# Shaping a minibinder against 8-oxo-dGTP diphosphatase

Our target is a bacterial 8-oxo-dGTP diphosphatase, from a class of enzymes that clear oxidized guanine nucleotides before they enter DNA.

Target sequence: MKKIRTVGCFMEYEGKFLILRRQHHKPDGNTWGLPAGKPDQGESDEDAMVRELKEETGYKAEVNELTLLGEYMFEYPDLYLEFPTYQLKLDQLFEVVHRPDEHLEYRWVSAQECDAMPDLIRGFHDLLRRVGFIHTPLAHQD

We begin with a helical minibinder of 66 residues.

Starting binder: LNDSYSAGFREAFAKFEYFFEATKGKVTESDIDEFLLYFIGVDGNATPEDVREFEKVMREFLESKQ

The predicted pose of the binder on its target:
């Protein structure tokens, strides 16, 4: 069974968090997800999260700004996904600079706005519930 | 790809071919992992053997292009 580890972050400002829309040609293209990525070989989860935030959003985070919300696990046929999920609470908005080869656009959303969107990446509706941001049962499962 | 593969398998592989063209052949190990997850989601009935086969087919495609 292959094991995949990806870190992701809720960058939060005044009750909203940042989501990015995946580039057309990527798997699950045109769907919305968190800033996220895989740790490099030998890289800690926190260092990877800081690096991914800089690469995907332009935000220069420090490790001490990250709070681990939980380490979420998803089991699939011949695959096991580990998804450590962080929160970073911002004191002010910043100018998001996303990589156009990775993402098409960005948006700041409340959890309720996010959960109502039709084009979330697989598992995001579930993640919103696992982290405790949404309390209603899953209405739709991809 | 031949017709013995499921519709979901063929659909996911077509997306992989499109990705290969769009990136001018720049496919990383991370991309392979994402396409495995994508295949599982699109197919809906993949067995562990199907997942291993999908990885094998993607890698054989990449080798054929080198």

The site has two neighboring parts. One is the target's loop from His25 to Gly29, with Lys38 nearby. The other combines the strand residues Lys2, Ile4, Tyr76 and Leu79 with a turn at Pro77 and Asp78. The binder's first helix lies against the loop, its third against the turn, and its second spans both.

Every structure and binding outcome here is a computational prediction, not a measurement. We compare each design with the best so far, which we call the reference.

## The binder's helices and the target's Pro27 loop

Our first design, F19T/L36W, ranks far worse than the start. The binder's Phe19 rests on the target's His25 and Lys26, and threonine trades that packing for a hydrogen bond to the His25 backbone. Trp36 keeps leucine's partners, the target's Lys2 and Leu79, but the binder's Val51 loses touch with the turn. Lost aromatic surface and added bulk are both plausible causes.

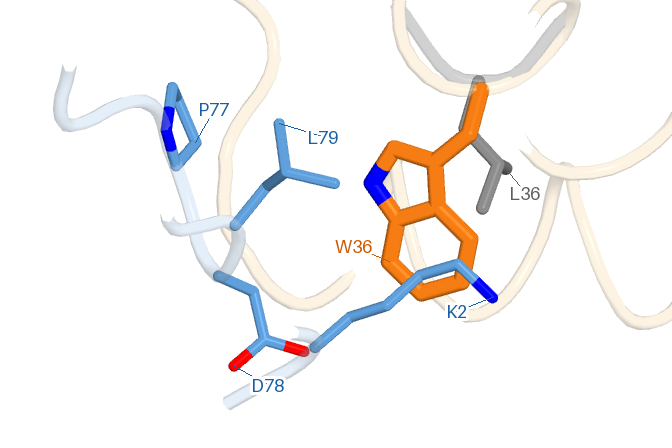
L36W beside the target's Lys2, Pro77, Asp78 and Leu79, with the old side chain gray, the new one orange and target residues blue. In every panel, a dashed line is a polar contact in that particular model; the description keeps to bonds found in a majority of the models.

E34K/T47S/R59E is computed to be highly unfavorable. The binder cannot be placed reliably, so we have no new contacts to read. One suspect is the charge reversal at binder position 34, where glutamate forms a salt bridge with the target's Arg22, but the other substitutions may contribute.

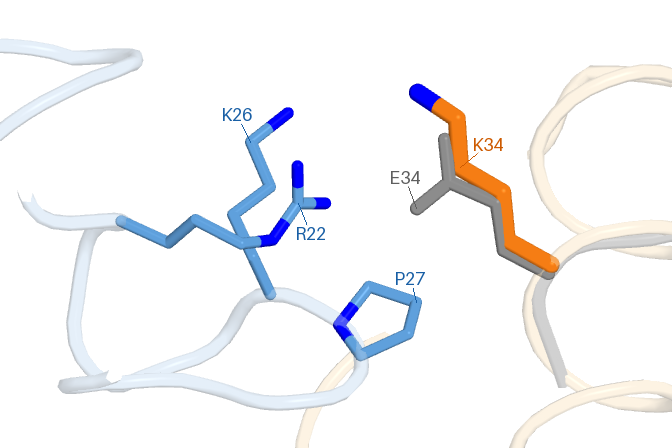
E34K with the target's Arg22, Lys26 and Pro27.

Y38T, on its own, is predicted to strengthen binding and becomes the reference. The binder's tyrosine lies against the target's Pro27 and Asp28, whereas threonine hydrogen-bonds to both the backbone and side chain of Asp28. Elsewhere, the binder's Phe19 reaches Pro27 and its Leu37 gains a backbone hydrogen bond to the target's Arg122. A short hydroxyl side chain seems to suit this polar spot, perhaps letting the helix settle closer.

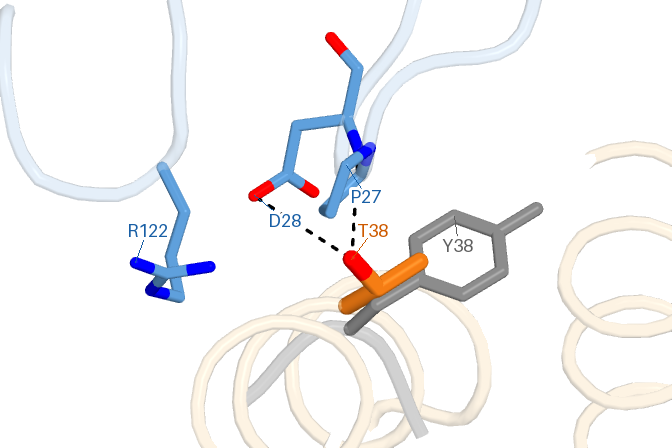
Y38T with the target's Pro27, Asp28 and Arg122.

## Around the target's Lys38 and the Pro77 turn

S30D/E34D ranks better, and we carry both substitutions forward. The binder's Ser30 only grazes the target's Lys38, while Asp30 packs against it. Asp34 stays on the target's Pro27 but moves its salt bridge from Arg22 to Lys38, which the binder's Asp33 releases. Acidic groups around a lysine make chemical sense, though we cannot divide the credit.

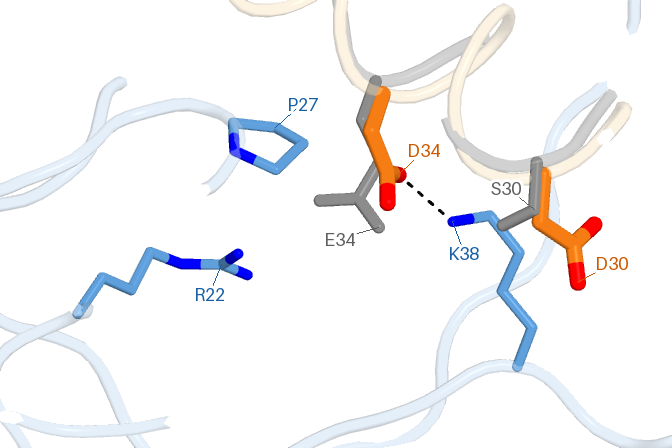
S30D/E34D with the target's Arg22, Pro27 and Lys38.

With F19S/P48F, predicted binding weakens sharply. The binder's Phe19 covers the target's His25, Lys26 and Pro27, and serine offers only a hydrogen bond to the His25 backbone. Phe48 meets the target's Pro77 and Asp78, as proline does. The resemblance to Thr19 suggests that a hydrogen bond is poor payment for the ring, although neither substitution appears alone.

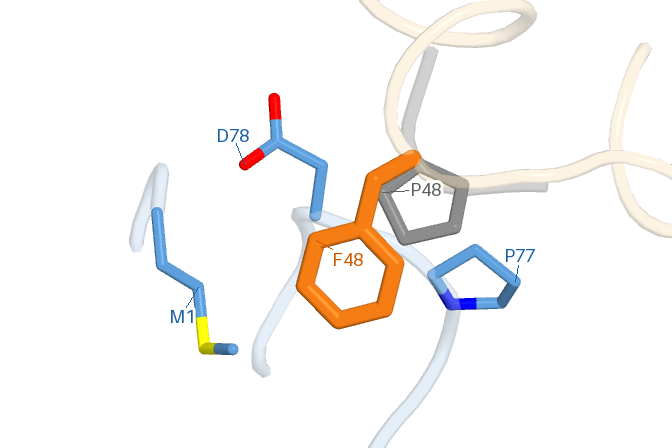
P48F with the target's Met1, Pro77 and Asp78.

D34I/V51I also ranks far below the reference. Ile34 keeps contact with the target's Pro27 but cannot pair with Lys38, which turns to the binder's Asp30 and Asp33. The binder's Val51 fits against the target's Pro77, Asp78 and Leu79, whereas the larger isoleucine touches only Pro77. Neighboring contacts with the turn also disappear, so charge and fit may both suffer.

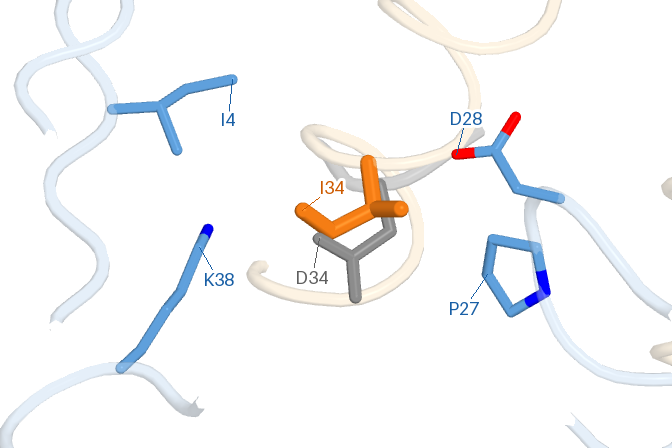
D34I with the target's Ile4, Pro27, Asp28 and Lys38.

The computed effect of Y18Q/F19M/D33G is strongly unfavorable. Gln18 abandons tyrosine's packing on the target's His24 and His25, and Met19 merely brushes His25. Gly33 gives up aspartate's salt bridge to the target's Lys2 and most of its contact with Ile4. Both parts of the site lose coverage at once.

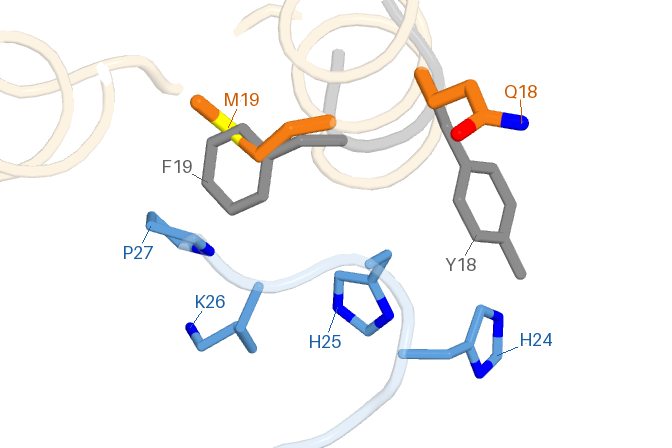
Y18Q/F19M with the target's His24, His25, Lys26 and Pro27.

D34E/E55V is predicted to weaken binding considerably. The restored glutamate at binder position 34 leaves the target's Lys38 and returns to Arg22. Valine at 55 loses the salt bridge to the target's Lys2 and finds no lasting partner. This fits a preference for aspartate at 34, but the loss at 55 could also be responsible.

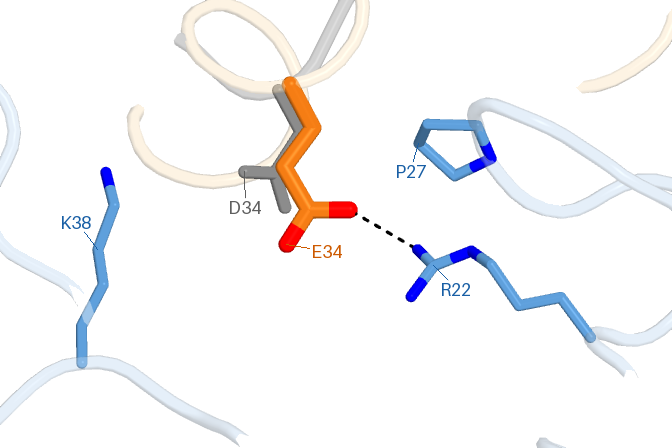
D34E with the target's Arg22, Pro27 and Lys38.

For D33T/V51H, the ranking falls steeply, and no dependable binding arrangement emerges. Threonine removes the charge that pairs with the target's Lys2, and histidine puts a larger, polar ring where valine meets the turn. Either might disrupt docking, but we have no new contacts to tell us.

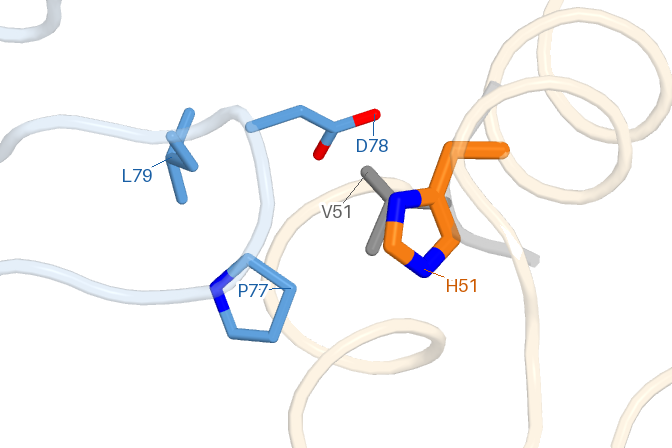
V51H with the target's Pro77, Asp78 and Leu79.

## The patch around the target's Leu79

D34S/L37I ranks much worse. Ser34 remains on the target's Pro27 without the salt bridge to Lys38. Now look at the binder's Leu37, which touches the target's Ile4, Tyr76, Leu79 and Arg122. Isoleucine retains only Ile4 and Leu79, and loses the backbone hydrogen bond to Arg122. The two isomers branch differently, so shape may matter here as much as hydrophobicity.

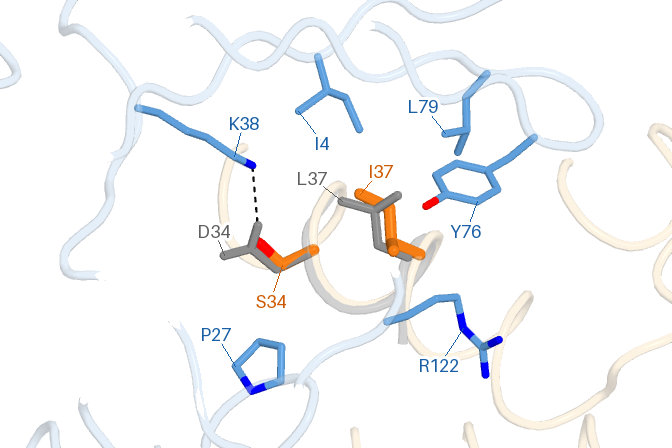
D34S/L37I with the target's Ile4, Pro27, Lys38, Tyr76, Leu79 and Arg122.

L36F/L37A is computed to be very unfavorable. Phe36 adds the target's Asp78 to leucine's contacts with Lys2 and Leu79. Ala37 preserves the backbone hydrogen bond to the target's Arg122 but loses all of leucine's packing. Extra bulk next door apparently cannot make up for that gap.

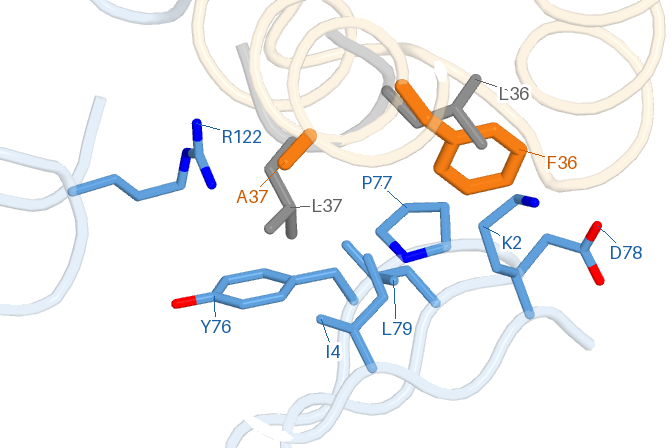
L36F/L37A with the target's Lys2, Ile4, Tyr76, Pro77, Asp78, Leu79 and Arg122.

The single substitution I40Y brings a large drop in predicted binding. Like isoleucine, tyrosine packs on the target's Tyr76, Pro77 and Leu79, and it even adds a hydrogen bond to the Pro77 backbone. But the binder's Leu37 loses its packing on Leu79 and Arg122, and Asp33 its packing on the target's Lys2. The larger ring probably props its neighbors away from the surface.

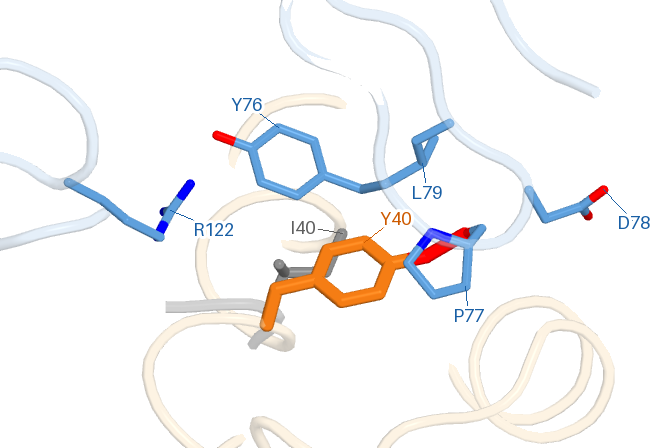
I40Y with the target's Tyr76, Pro77, Asp78, Leu79 and Arg122.

L36K leaves the ranking about level, so the reference stays. Lysine still packs on the target's Leu79, and exchanges contact with Lys2 for a salt bridge to Asp78. Meanwhile the binder's Glu55 loses its bridge to Lys2 and ends up near the similarly charged Asp78. The gains and losses appear to cancel.

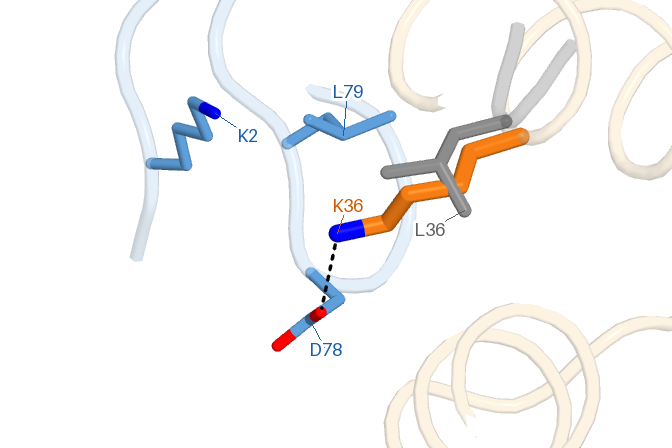
L36K with the target's Lys2, Asp78 and Leu79.

F19L/L37P/P48E ranks far worse. Leu19 reaches only His25 of the target's loop. Pro37 keeps the backbone hydrogen bond to Arg122 but packs only on the target's Leu79, and proline can also distort a helix. Glu48 stays on the turn while bringing a negative charge close to the target's Asp78. Any of these could be costly.

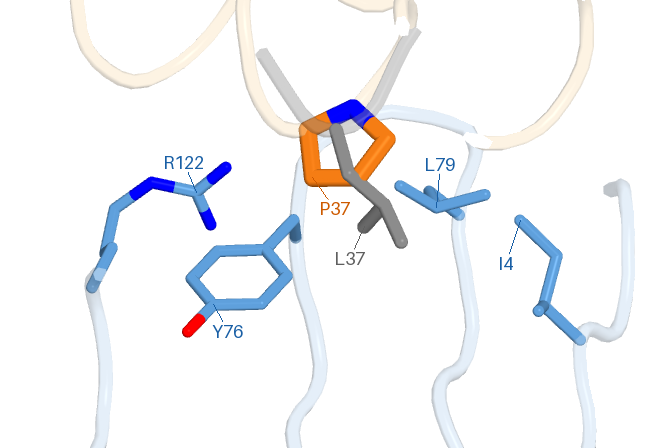
L37P with the target's Ile4, Tyr76, Leu79 and Arg122.

T47H/E55Q is predicted to weaken binding greatly. Histidine, like threonine, hardly meets the target's Pro77. Gln55 cannot maintain glutamate's salt bridge to the target's Lys2, and the binder's Leu37 loses packing on Arg122. The missing charge is a reasonable suspect. Remember, though, that L36K loses the same bridge at no clear cost while gaining others.

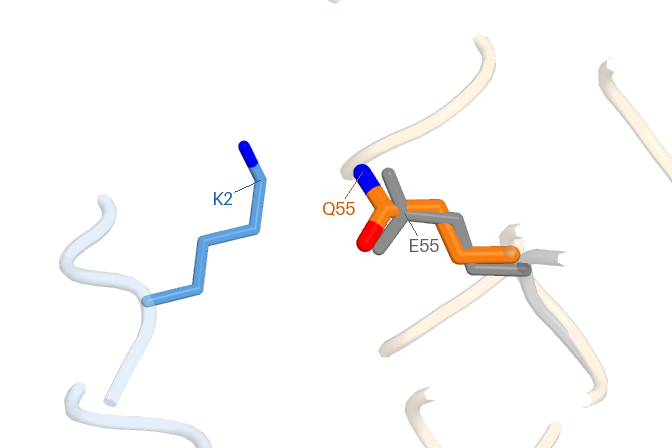
E55Q with the target's Lys2.

F19Y/A22Q/I40R comes out as strongly unfavorable in the calculation. Each new side chain keeps its predecessor's partners: the target's loop for Tyr19, His25 for Gln22, and Tyr76, Pro77 and Leu79 for Arg40. Yet the binder's Leu37 and Asp33 lose the same packing as with I40Y. That repetition points to crowding at position 40, without clearing the other substitutions.

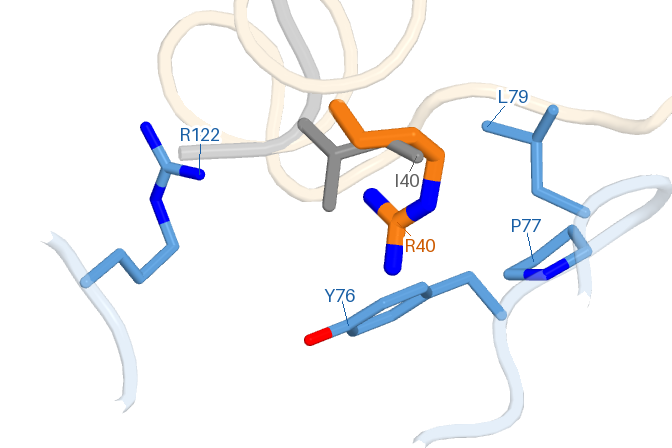
I40R with the target's Tyr76, Pro77, Leu79 and Arg122.

## The face toward the target's His25 and Lys26

A22P ranks worse than the reference. Alanine and proline both pack on the target's His25, so the contacts do not explain the result. Proline lacks a backbone NH and may strain the binder's first helix.

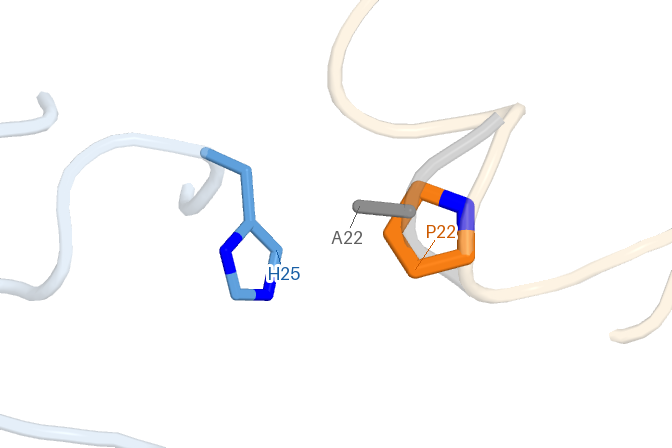
A22P with the target's His25.

K15R/A22V/F35W is computed to be favorable and becomes our new reference. The binder's Lys15 has no persistent partner, while arginine lightly brushes the target's Lys26, Asp28 and Gly29. Val22 stays on His25. Trp35 extends phenylalanine's contact with Pro27 to include Lys26, and the binder's Thr38 now packs on Asp28. Fuller coverage of the loop is a plausible explanation, but the gain belongs to the substitutions together.

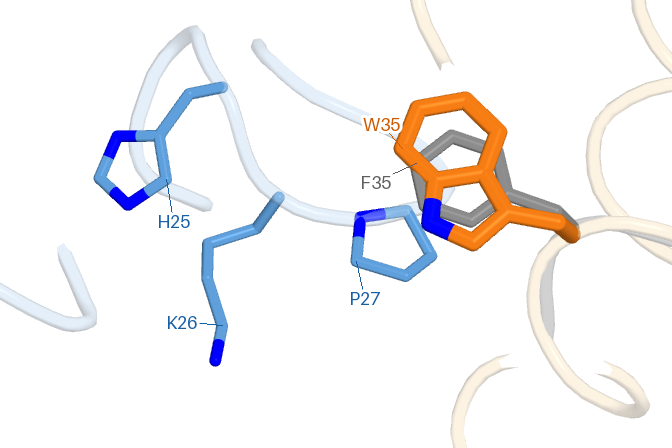
F35W with the target's His25, Lys26 and Pro27.

W35Y is predicted to weaken binding, so tryptophan stays. Tyrosine keeps the target's Pro27 and hydrogen-bonds to the His25 backbone, but it loses Lys26, and the binder's Phe19 comes away from His25 and Pro27. Tryptophan's broader ring seems to cover the loop better and to support its aromatic neighbor.

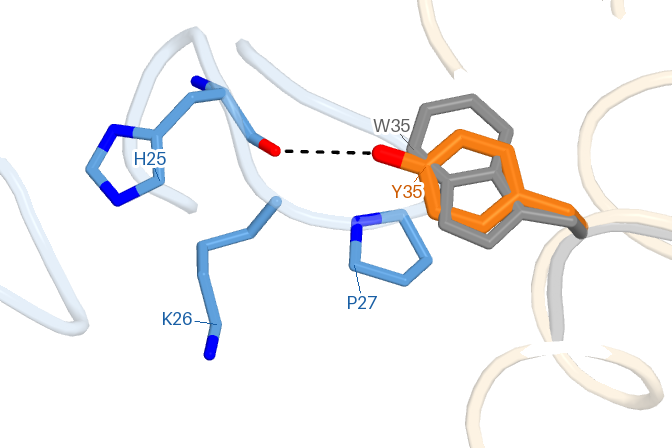
W35Y with the target's His25, Lys26 and Pro27.

## What this target wants

The best design carries K15R/A22V/S30D/E34D/F35W/Y38T. It ranks far better than the start, and its interface is predicted with confidence.

Final binder: LNDSYSAGFREAFARFEYFFEVTKGKVTEDDIDDWLLTFIGVDGNATPEDVREFEKVMREFLESKQ

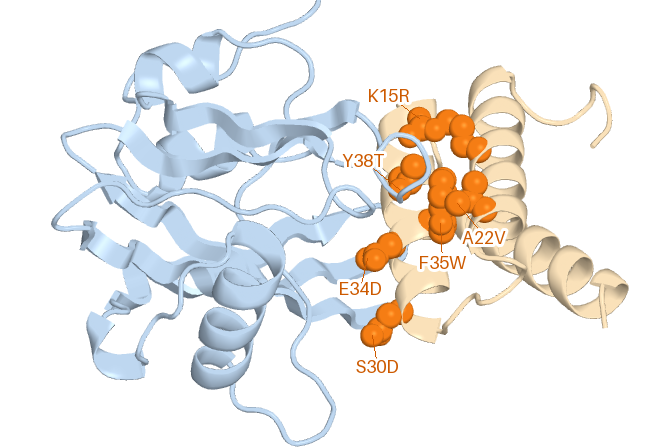
The final complex, with the target pale blue, the binder pale orange and side chains that differ from the start as orange spheres.

Over the target's His25, Lys26 and Pro27, the predictions favor broad aromatic packing from the binder's Tyr18, Phe19 and Trp35, with a compact valine at 22. At the target's Asp28, they favor the short, hydrogen-bonding Thr38.

On the patch formed by the target's Ile4, Tyr76, Pro77 and Leu79, they favor closely fitted aliphatic side chains: the binder's Leu37, Ile40 and Val51, with Pro48 against the turn. Binder position 36 accepts leucine or lysine.

Around this core, the preferred designs match charges. The binder's Asp30 and Asp34 face the target's Lys38, its Asp33 and Glu55 face Lys2, and its Arg52 faces Asp78.

The predictions argue against bulk at binder position 40, proline at 22 and tyrosine in place of Trp35. Less certainly, because these substitutions come in combinations, they discourage losing the ring at 19, reshaping Leu37, enlarging Val51 or removing the acids at 33, 34 and 55. Above all, they disfavor gaining a hydrogen bond at the expense of the packing around it.